# An antibody Fv against a bacterial DNA-binding protein, swap by swap

The starting design was an antibody Fv that sat against a helix and the following loop of a DNA-binding protein from Alphaproteobacteria, making most of its contacts through the heavy chain. All the structures and shifts in binding described here came from computation, and none was measured.

Target sequence: MLSEIIDTNELARRTGTGATTWAKRRMLGHPHTPPFVKLGRSVRYRWSDVEAWLESRQRNSTSEAA

Starting design: VH: QVQLQESGPGLVKPSETLSLTCTVSGGSISNEDYDWGWIRQPPGKGLEWIGSIDYERFANYNPSLKSRVTISVDTSKNQFSLKMNSMTAADTAVYYCARQVFYEIPRRPGIVTSYFDYWGQGTLVTVSS VL: QSALTQPPSVSGAPGQRVAISCTGSSANGGLGYDVHWYQQLPRTAPKLLIYGNSKRASGVPDRFSGSQSGTSASLVITGLQPEDEADYFCQSFDGSLKADVFGTGTKVTVL

Modelled complex:
């Protein structure tokens, strides 16, 4: 099934982490950055990819990645 | 109200490791809004960013220094630290800790930038045999 | 060595206007990221002066102003006063290095 495409503001609303934090992580290559696509200058997220990514983080939630 | 204070040795021998600590008061180092950075200034020269660390302990480093720098956090003491290996005379500088603030550039959605709003007083580290 | 270029020094008499340029070798100062400015009084730590190209930090007099155009940013001090004698540094981000970068610094001398 085709997944919903969202922007960083909607990612922030759904996850509870601020849009500036997501953009900072993406810019710096932070390991807590979900998969994204660029459409021109715009950054978008396929929500199904974000959900899969979040699920994988849950299994590692007690460990800190350096 | 936030204050930052550097501590550590003022003299390091060549090839040895520098270890500095920054103590934060008047605010929490675990605050997700801020990163915590180290910047140095050789005597009479300019400022060089060394690296910064976030509340999740992810560090970003100046590529020119990355191979010998580690920044870490001790949340129980509200401190963050700098470790720099293989010191040489060229590393003689005043070392500052600073709080880093990120914001989204209004005319460029999704692009962030940062500045350093509070600085420690700095500590001189001399590398000499 | 990625640094933003500033003139080594500028000078002016009290009441005059001085301008300090800040230029980058990539998209960091002109096309990609905002520029911030710091004042460093003798033997003290840098202090945030201007952020976001043009916004004054708390307590900074309105005789200090900043702007960005093209690949260059500028700090302007009008009504120059003796206490403005200090070193001034710009700062931005280099997207290709993923690094914060500072300018080479400018000494302002009040004649």
């Amino acid at each position: 099934m085709l997944s919903e495409i969202i922007d960083t503001n909607e990612l922030a609303r759904r996850t509870g982490t601020g849009a500036t934090t997501w953009a900072k992580r993406r810019m710096l290559g932070h390991p807590h950055t979900p998969p994204f696509v660029k459409l021109g200058r715009s950054v978008r997220y396929r929500w199904s990819d974000v959900e899969a990514w979040l699920e994988s983080r849950q299994r590692n939630s007690t460990s800190e990645a350096a | 109200q936030v204050q930052l204070q550097e501590s550590g040795p003022g003299l390091v021998k060549p090839s040895e490791t520098l270890s500095l600590t920054c103590t934060v008061s008047g605010g929490s180092i675990s605050n997700e809004d801020y990163d915590w950075g180290w910047i140095r200034q050789p005597p009479g020269k300019g400022l060089e960013w060394i690296g910064s660390i976030d509340y999740e302990r992810f560090a970003n480093y100046n590529p020119s220094l990355k191979s010998r720098v580690t920044i870490s956090v001790d949340t129980s003491k509200n401190q963050f630290s700098l470790k720099m290996n293989s010191m040489t005379a060229a590393d003689t500088a005043v070392y500052y800790c600073a709080r880093q603030v990120f914001y989204e550039i209004p005319r460029r959605p999704g692009i962030v930038t940062s500045y350093f709003d509070y600085w420690g007083q700095g500590t001189l580290v001399t590398v000499s045999s | 060595q990625s640094a933003l270029t500033q003139p080594p020094s500028v000078s002016g008499a009290p009441g005059q206007r001085v301008a300090i340029s800040c230029t980058g070798s990539s998209a960091n100062g002109g096309l990609g990221y905002d520029v911030h400015w710091y004042q460093q009084l003798p033997r003290t730590a840098p202090k945030l002066l201007i952020y976001g190209n043009s916004k004054r930090a708390s307590g900074v007099p309105d005789r200090f102003s900043g702007s960005q155009s093209g690949t260059s940013a500028s700090l302007v001090i009008t009504g120059l006063q003796p206490e403005d004698e200090a070193d001034y540094f710009c700062q931005s981000f280099d997207g290709s290095l993923k690094a914060d970068v500072f300018g080479t610094g400018t000494k302002v001398t009040v004649l």

Binder residues carry H: for the heavy chain or L: for the light chain, and target residues have no prefix. Numbering runs sequentially along each chain and follows no antibody scheme.

On the target helix, H:F102 of CDR-H3 lay against K24, M27 and L28, and H:V112 against A23, K24 and M27. From the light chain, L:Y33 met M27, and L:F93 met both M27 and L28. H:D35 of CDR-H1 formed a salt bridge with K24, while the backbone of H:G110 hydrogen-bonded to R26.

CDR-H2 covered R25 and the loop beyond the helix. H:E56 paired with R25 and hydrogen-bonded to the target histidines H30 and H32. H:D54 also bonded to H30, H:Y55 bonded to R25, and H:F58 rested on H30 and P31. Each candidate was compared with the working design, meaning the best one up to that point.

## 1. H:G110→D

With H:G110→D in CDR-H3, the modelled complex seemed more tightly bound. Glycine had offered only its backbone hydrogen bond to R26. Aspartate kept that bond, lay against R26 and formed a salt bridge with it. It also hydrogen-bonded to T8 and to the backbone of V43, a strand residue it now nestled against. A short carboxylate probably suited this site because a positive charge and hydrogen-bond donors were all within reach. The candidate became the working design.

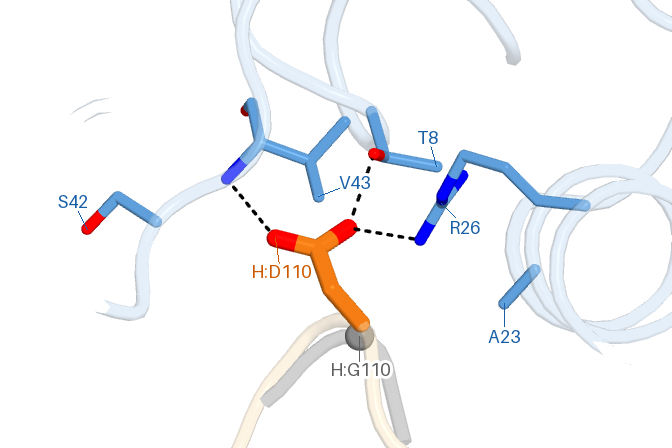
The H:G110→D site, with the old residue in gray, the new one in orange, and target residues T8, A23, R26, S42 and V43 in blue. These views use one predicted model apiece and draw its polar contacts as dashes; only those that persist from model to model count as bonds in the text.

## 2. H:Y55→Q

For H:Y55→Q in CDR-H2, predicted binding moved in neither direction. The tyrosine had hydrogen-bonded to R25, whereas glutamine found no lasting partner on the target. That bond was apparently worth little, perhaps because H:E56 already engaged the same arginine. The tyrosine stayed.

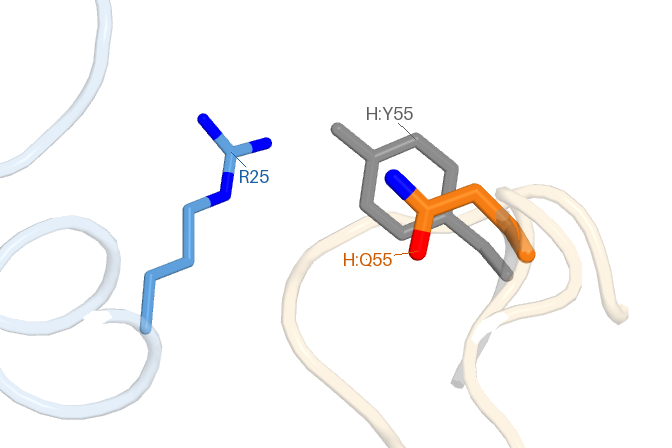
H:Y55→Q beside target residue R25.

## 3. H:F102→Y

Next came H:F102→Y in CDR-H3, which neither raised nor lowered the computed affinity. In the working design the phenylalanine touched K24 and L28, while the tyrosine touched K24 and M27. The ring had traded one hydrophobic neighbour for another, and its added hydroxyl made no hydrogen bond to the target. The swap was not kept.

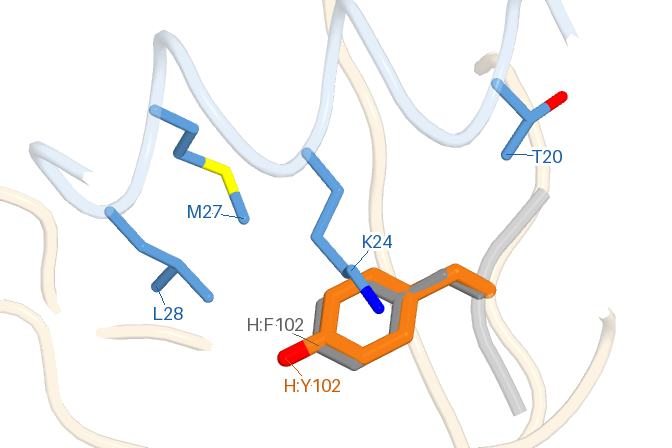
H:F102→Y with target residues T20, K24, M27 and L28.

## 4. L:L31→P

With L:L31→P in CDR-L1, the complex was predicted to hold together just as tightly. Neither leucine nor proline made a persistent contact with the target. Proline restricts the backbone, but the loop seemed to tolerate that without profiting from it, and the leucine remained.

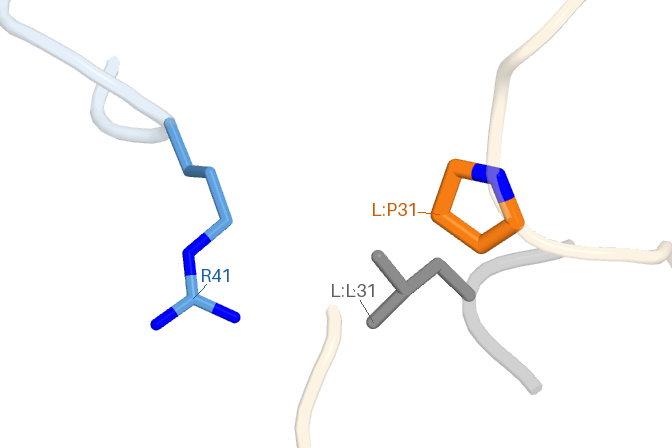
L:L31→P shown with target residue R41.

## 5. H:E104→L

For H:E104→L in CDR-H3, the predicted direction of binding was upward. Glutamate had leaned on T20 alone, while leucine covered both A19 and T20 on the helix. The methyl groups of alanine and threonine offer a small nonpolar surface with no charge to compensate a carboxylate. Wider contact, removal of the acid, or both could explain the gain. The swap was carried forward.

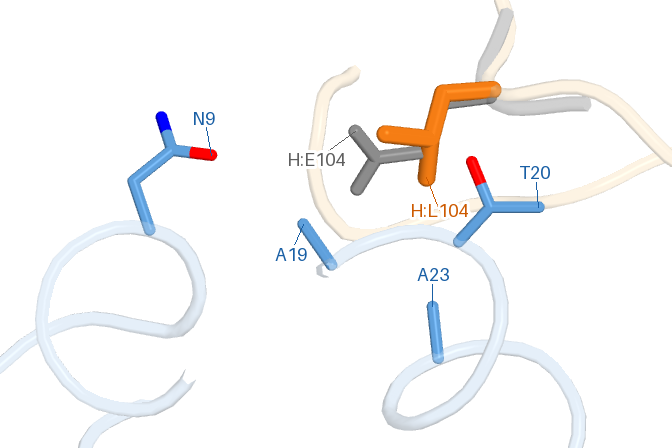
H:E104→L with target residues N9, A19, T20 and A23.

## 6. H:I29→V

The swap H:I29→V in CDR-H1 left the expected affinity level with that of the working design. It shortened a branched side chain by one carbon at a position where neither version engaged the target. The isoleucine was retained.

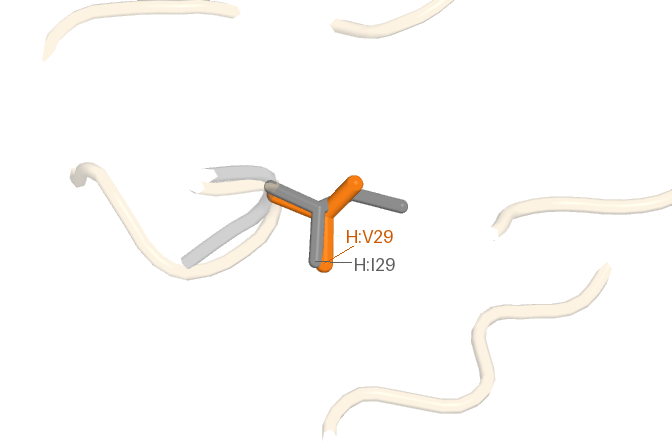
H:I29→V, with no target residue near enough to draw.

## 7. L:D100→G

With L:D100→G in CDR-L3, the modelled complex seemed as tightly bound as before. Neither residue held on to the target, but contacts shifted elsewhere. H:F58 picked up L28, while L:F93 lost L28, H:V112 lost K24, and H:Y55 lost its hydrogen bond to R25. These changes either offset one another or mattered little, and the candidate was set aside.

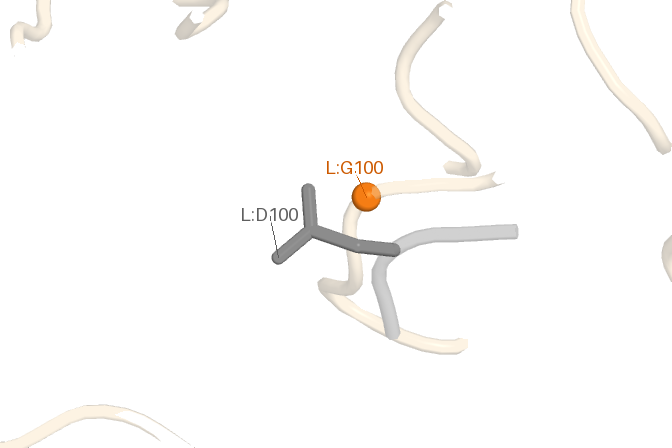
L:D100→G, too far from the target for any of its residues to appear.

## 8. H:E56→D, H:L104→E and H:D110→G

When H:E56→D in CDR-H2 was combined with H:L104→E and H:D110→G in CDR-H3, predicted binding went down. The shorter acid at H:56 kept the hydrogen bond to H32 but lost the one to H30, along with the salt bridge to R25. Glutamate at H:104 gave up A19 and only grazed T20. Glycine at H:110 retained just the backbone bond to R26, losing the salt bridge and the contacts with T8 and V43.

Two of these swaps undid earlier gains, so the cost of shortening H:E56 could not be separated from theirs. The working design stood.

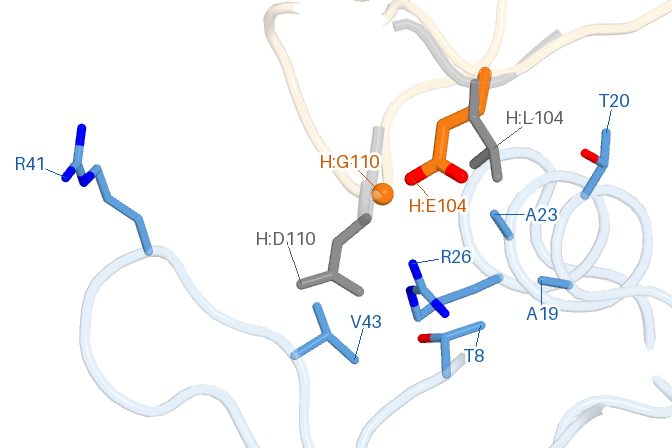
H:D110→G and H:L104→E with target residues T8, A19, T20, A23, R26, R41 and V43.

## 9. L:G30→E

Relative to the working design, L:G30→E in CDR-L1 neither raised nor lowered the predicted affinity. The glutamate, like the glycine, had no stable contact with the target. Elsewhere, the salt bridge between H:D110 and R26 disappeared without evident cost, which suggested that the aspartate's value did not rest on charge pairing alone. The swap was dropped.

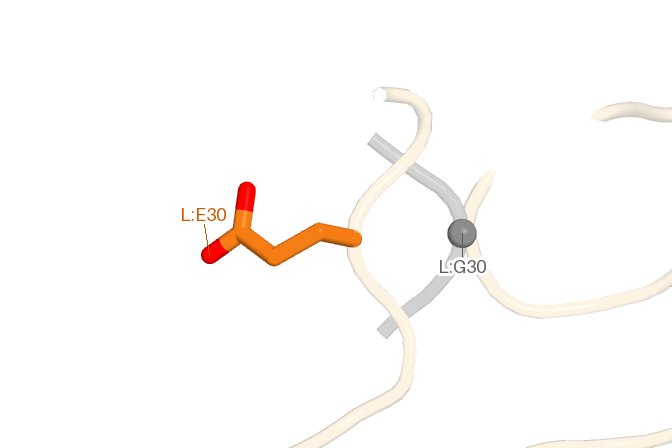
L:G30→E, with no target residue within drawing range.

## 10. H:Y103→R

With H:Y103→R in CDR-H3, the computed complex seemed no tighter and no looser. Tyrosine and arginine each merely brushed T20. Although both neighbours in the sequence lay against the helix, this position seemed too peripheral for the difference between a ring and a positive charge to count. The tyrosine was kept.

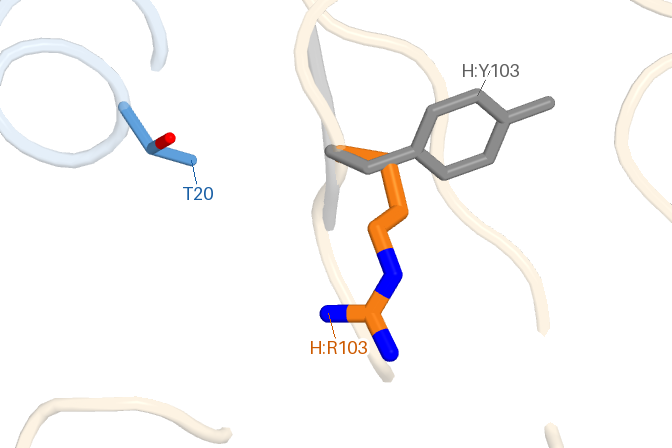
H:Y103→R beside target residue T20.

## 11. H:R57→G, H:F102→W and L:G32→E

For H:R57→G, H:F102→W and L:G32→E together, predicted binding moved upward. Tryptophan spanned K24, M27 and L28, where phenylalanine had reached only K24 and L28. Neither H:57 in CDR-H2 nor L:32 in CDR-L1 had a steady hold on the target before or after. Elsewhere, H:Y55 lost its bond to R25, and H:R108 no longer sat close to the likewise positive R41.

The broad indole was a plausible match for methionine, leucine and the aliphatic stem of lysine. However, the other two swaps made the binder more negative opposite a basic surface, and the eased repulsion may have helped too, so no single swap could be credited. All three entered the working design.

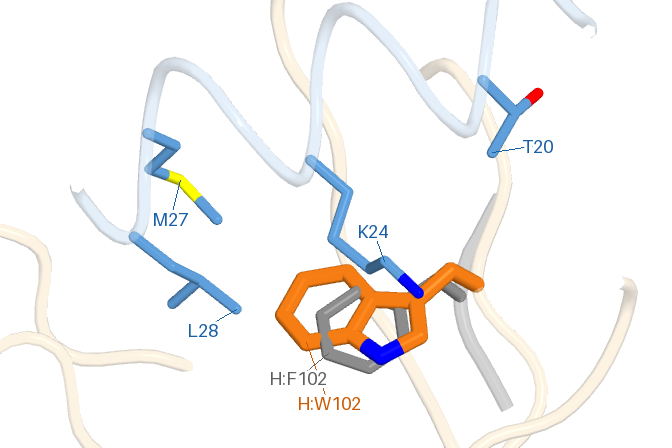
H:F102→W with target residues T20, K24, M27 and L28.

## 12. H:N31→D and H:I111→T

The pairing of H:N31→D in CDR-H1 with H:I111→T in CDR-H3 raised the computed affinity. Neither position made a lasting target contact in either form, and the one change elsewhere brought H:R108 back near R41, an approach of like charges. The contacts therefore did not explain the result. Both swaps were carried forward, with their separate contributions unknown.

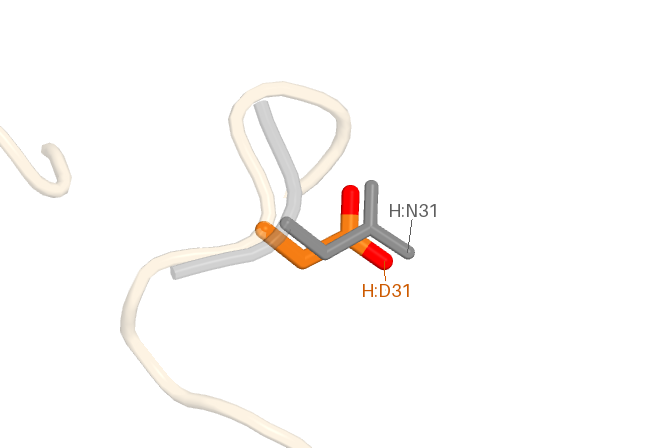
H:N31→D, with no target residue close enough to show.

## 13. H:P106→E

With H:P106→E in CDR-H3, the modelled complex seemed just as tightly bound. Neither proline nor glutamate settled against the target. Extra negative charge was evidently not sufficient in itself, even in a loop that carried much of the interface. The proline stayed.

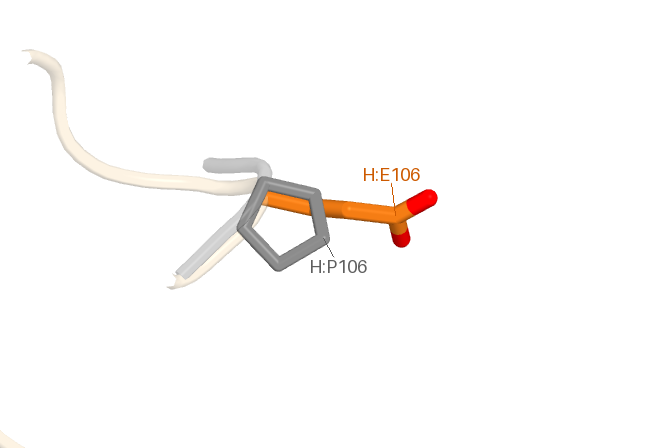
H:P106→E, with the target beyond drawing range.

## 14. H:L104→Q

For H:L104→Q, predicted binding showed no real shift. Glutamine lay across A19 and T20 just as leucine had. Since a polar amide served about as well, the earlier gain at this position probably owed more to covering both residues with an uncharged side chain than to hydrophobicity as such. Leucine remained in the working design.

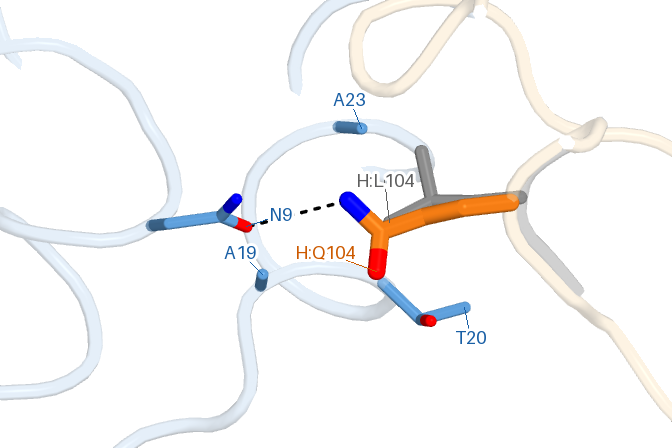
H:L104→Q with target residues N9, A19, T20 and A23.

## 15. L:N28→D

The swap L:N28→D in CDR-L1 neither raised nor lowered the expected affinity. An amide became an acid of nearly the same shape, and neither had a consistent partner on the target. It was not adopted.

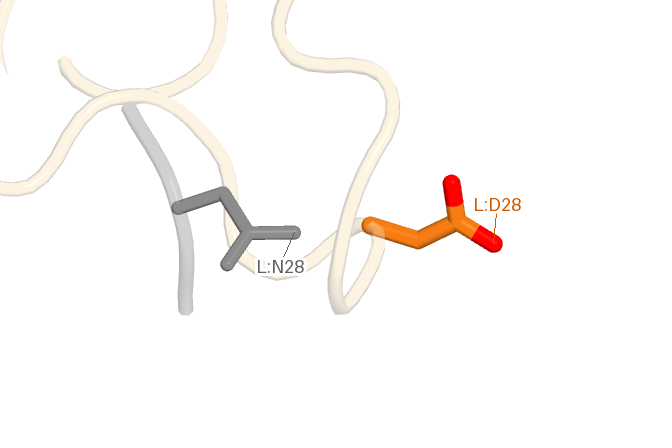
L:N28→D, with the old binder laid onto the new pose and no target residue near enough to draw.

## The final design

The best design was candidate 12, which was predicted to bind far better than the start. It carried H:N31→D, H:R57→G, H:F102→W, H:E104→L, H:G110→D, H:I111→T and L:G32→E. Its interface was modelled with moderate confidence, so individual contacts deserved some caution.

Final sequence: VH: QVQLQESGPGLVKPSETLSLTCTVSGGSISDEDYDWGWIRQPPGKGLEWIGSIDYEGFANYNPSLKSRVTISVDTSKNQFSLKMNSMTAADTAVYYCARQVWYLIPRRPDTVTSYFDYWGQGTLVTVSS VL: QSALTQPPSVSGAPGQRVAISCTGSSANGGLEYDVHWYQQLPRTAPKLLIYGNSKRASGVPDRFSGSQSGTSASLVITGLQPEDEADYFCQSFDGSLKADVFGTGTKVTVL

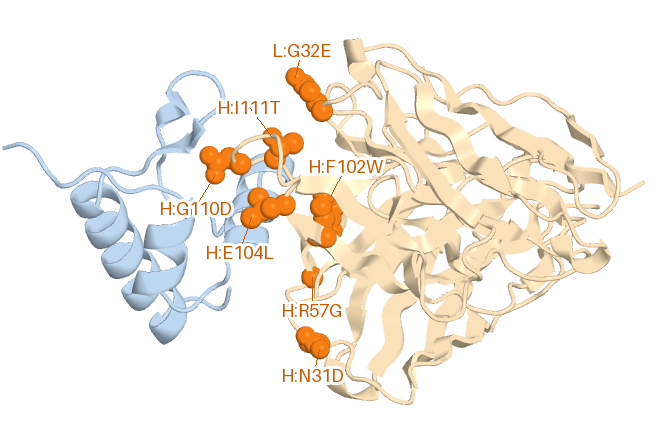
The whole final complex, with the target in pale blue, the binder in pale orange, and side chains that differ from the start as orange spheres.

## What this target wanted from a binder

The predictions favored a CDR-H3 that covered the helix from A19 to L28 and anchored itself with polar contacts beside it. The clearest preferences, each isolated by a single swap, were aspartate at H:110, among T8, R26 and V43, and an uncharged side chain such as leucine or glutamine at H:104, over A19 and T20. An aromatic ring at H:102 covered K24, M27 and L28, flanked by H:V112 and L:F93. Tryptophan filled that place in the best design, though it was never tested alone.

Around this core, acids met the basic residues and histidines: H:D35 with K24, H:D54 with H30, and H:E56 with R25, H30 and H32. The ring of H:F58 lay along L28 to P31, and L:K98 hydrogen-bonded to the backbone of M27. None of these positions was changed on its own, so the case for keeping them rested on the modelled contacts.

The predictions argued against glutamate at H:104 and glycine at H:110, and less certainly against shortening H:E56. H:R108 remained near R41, a possible repulsion that was never tested directly. Single swaps at the rim or away from the target, including added acids, left predicted binding about where it was, although one pair of swaps without target contacts did improve it.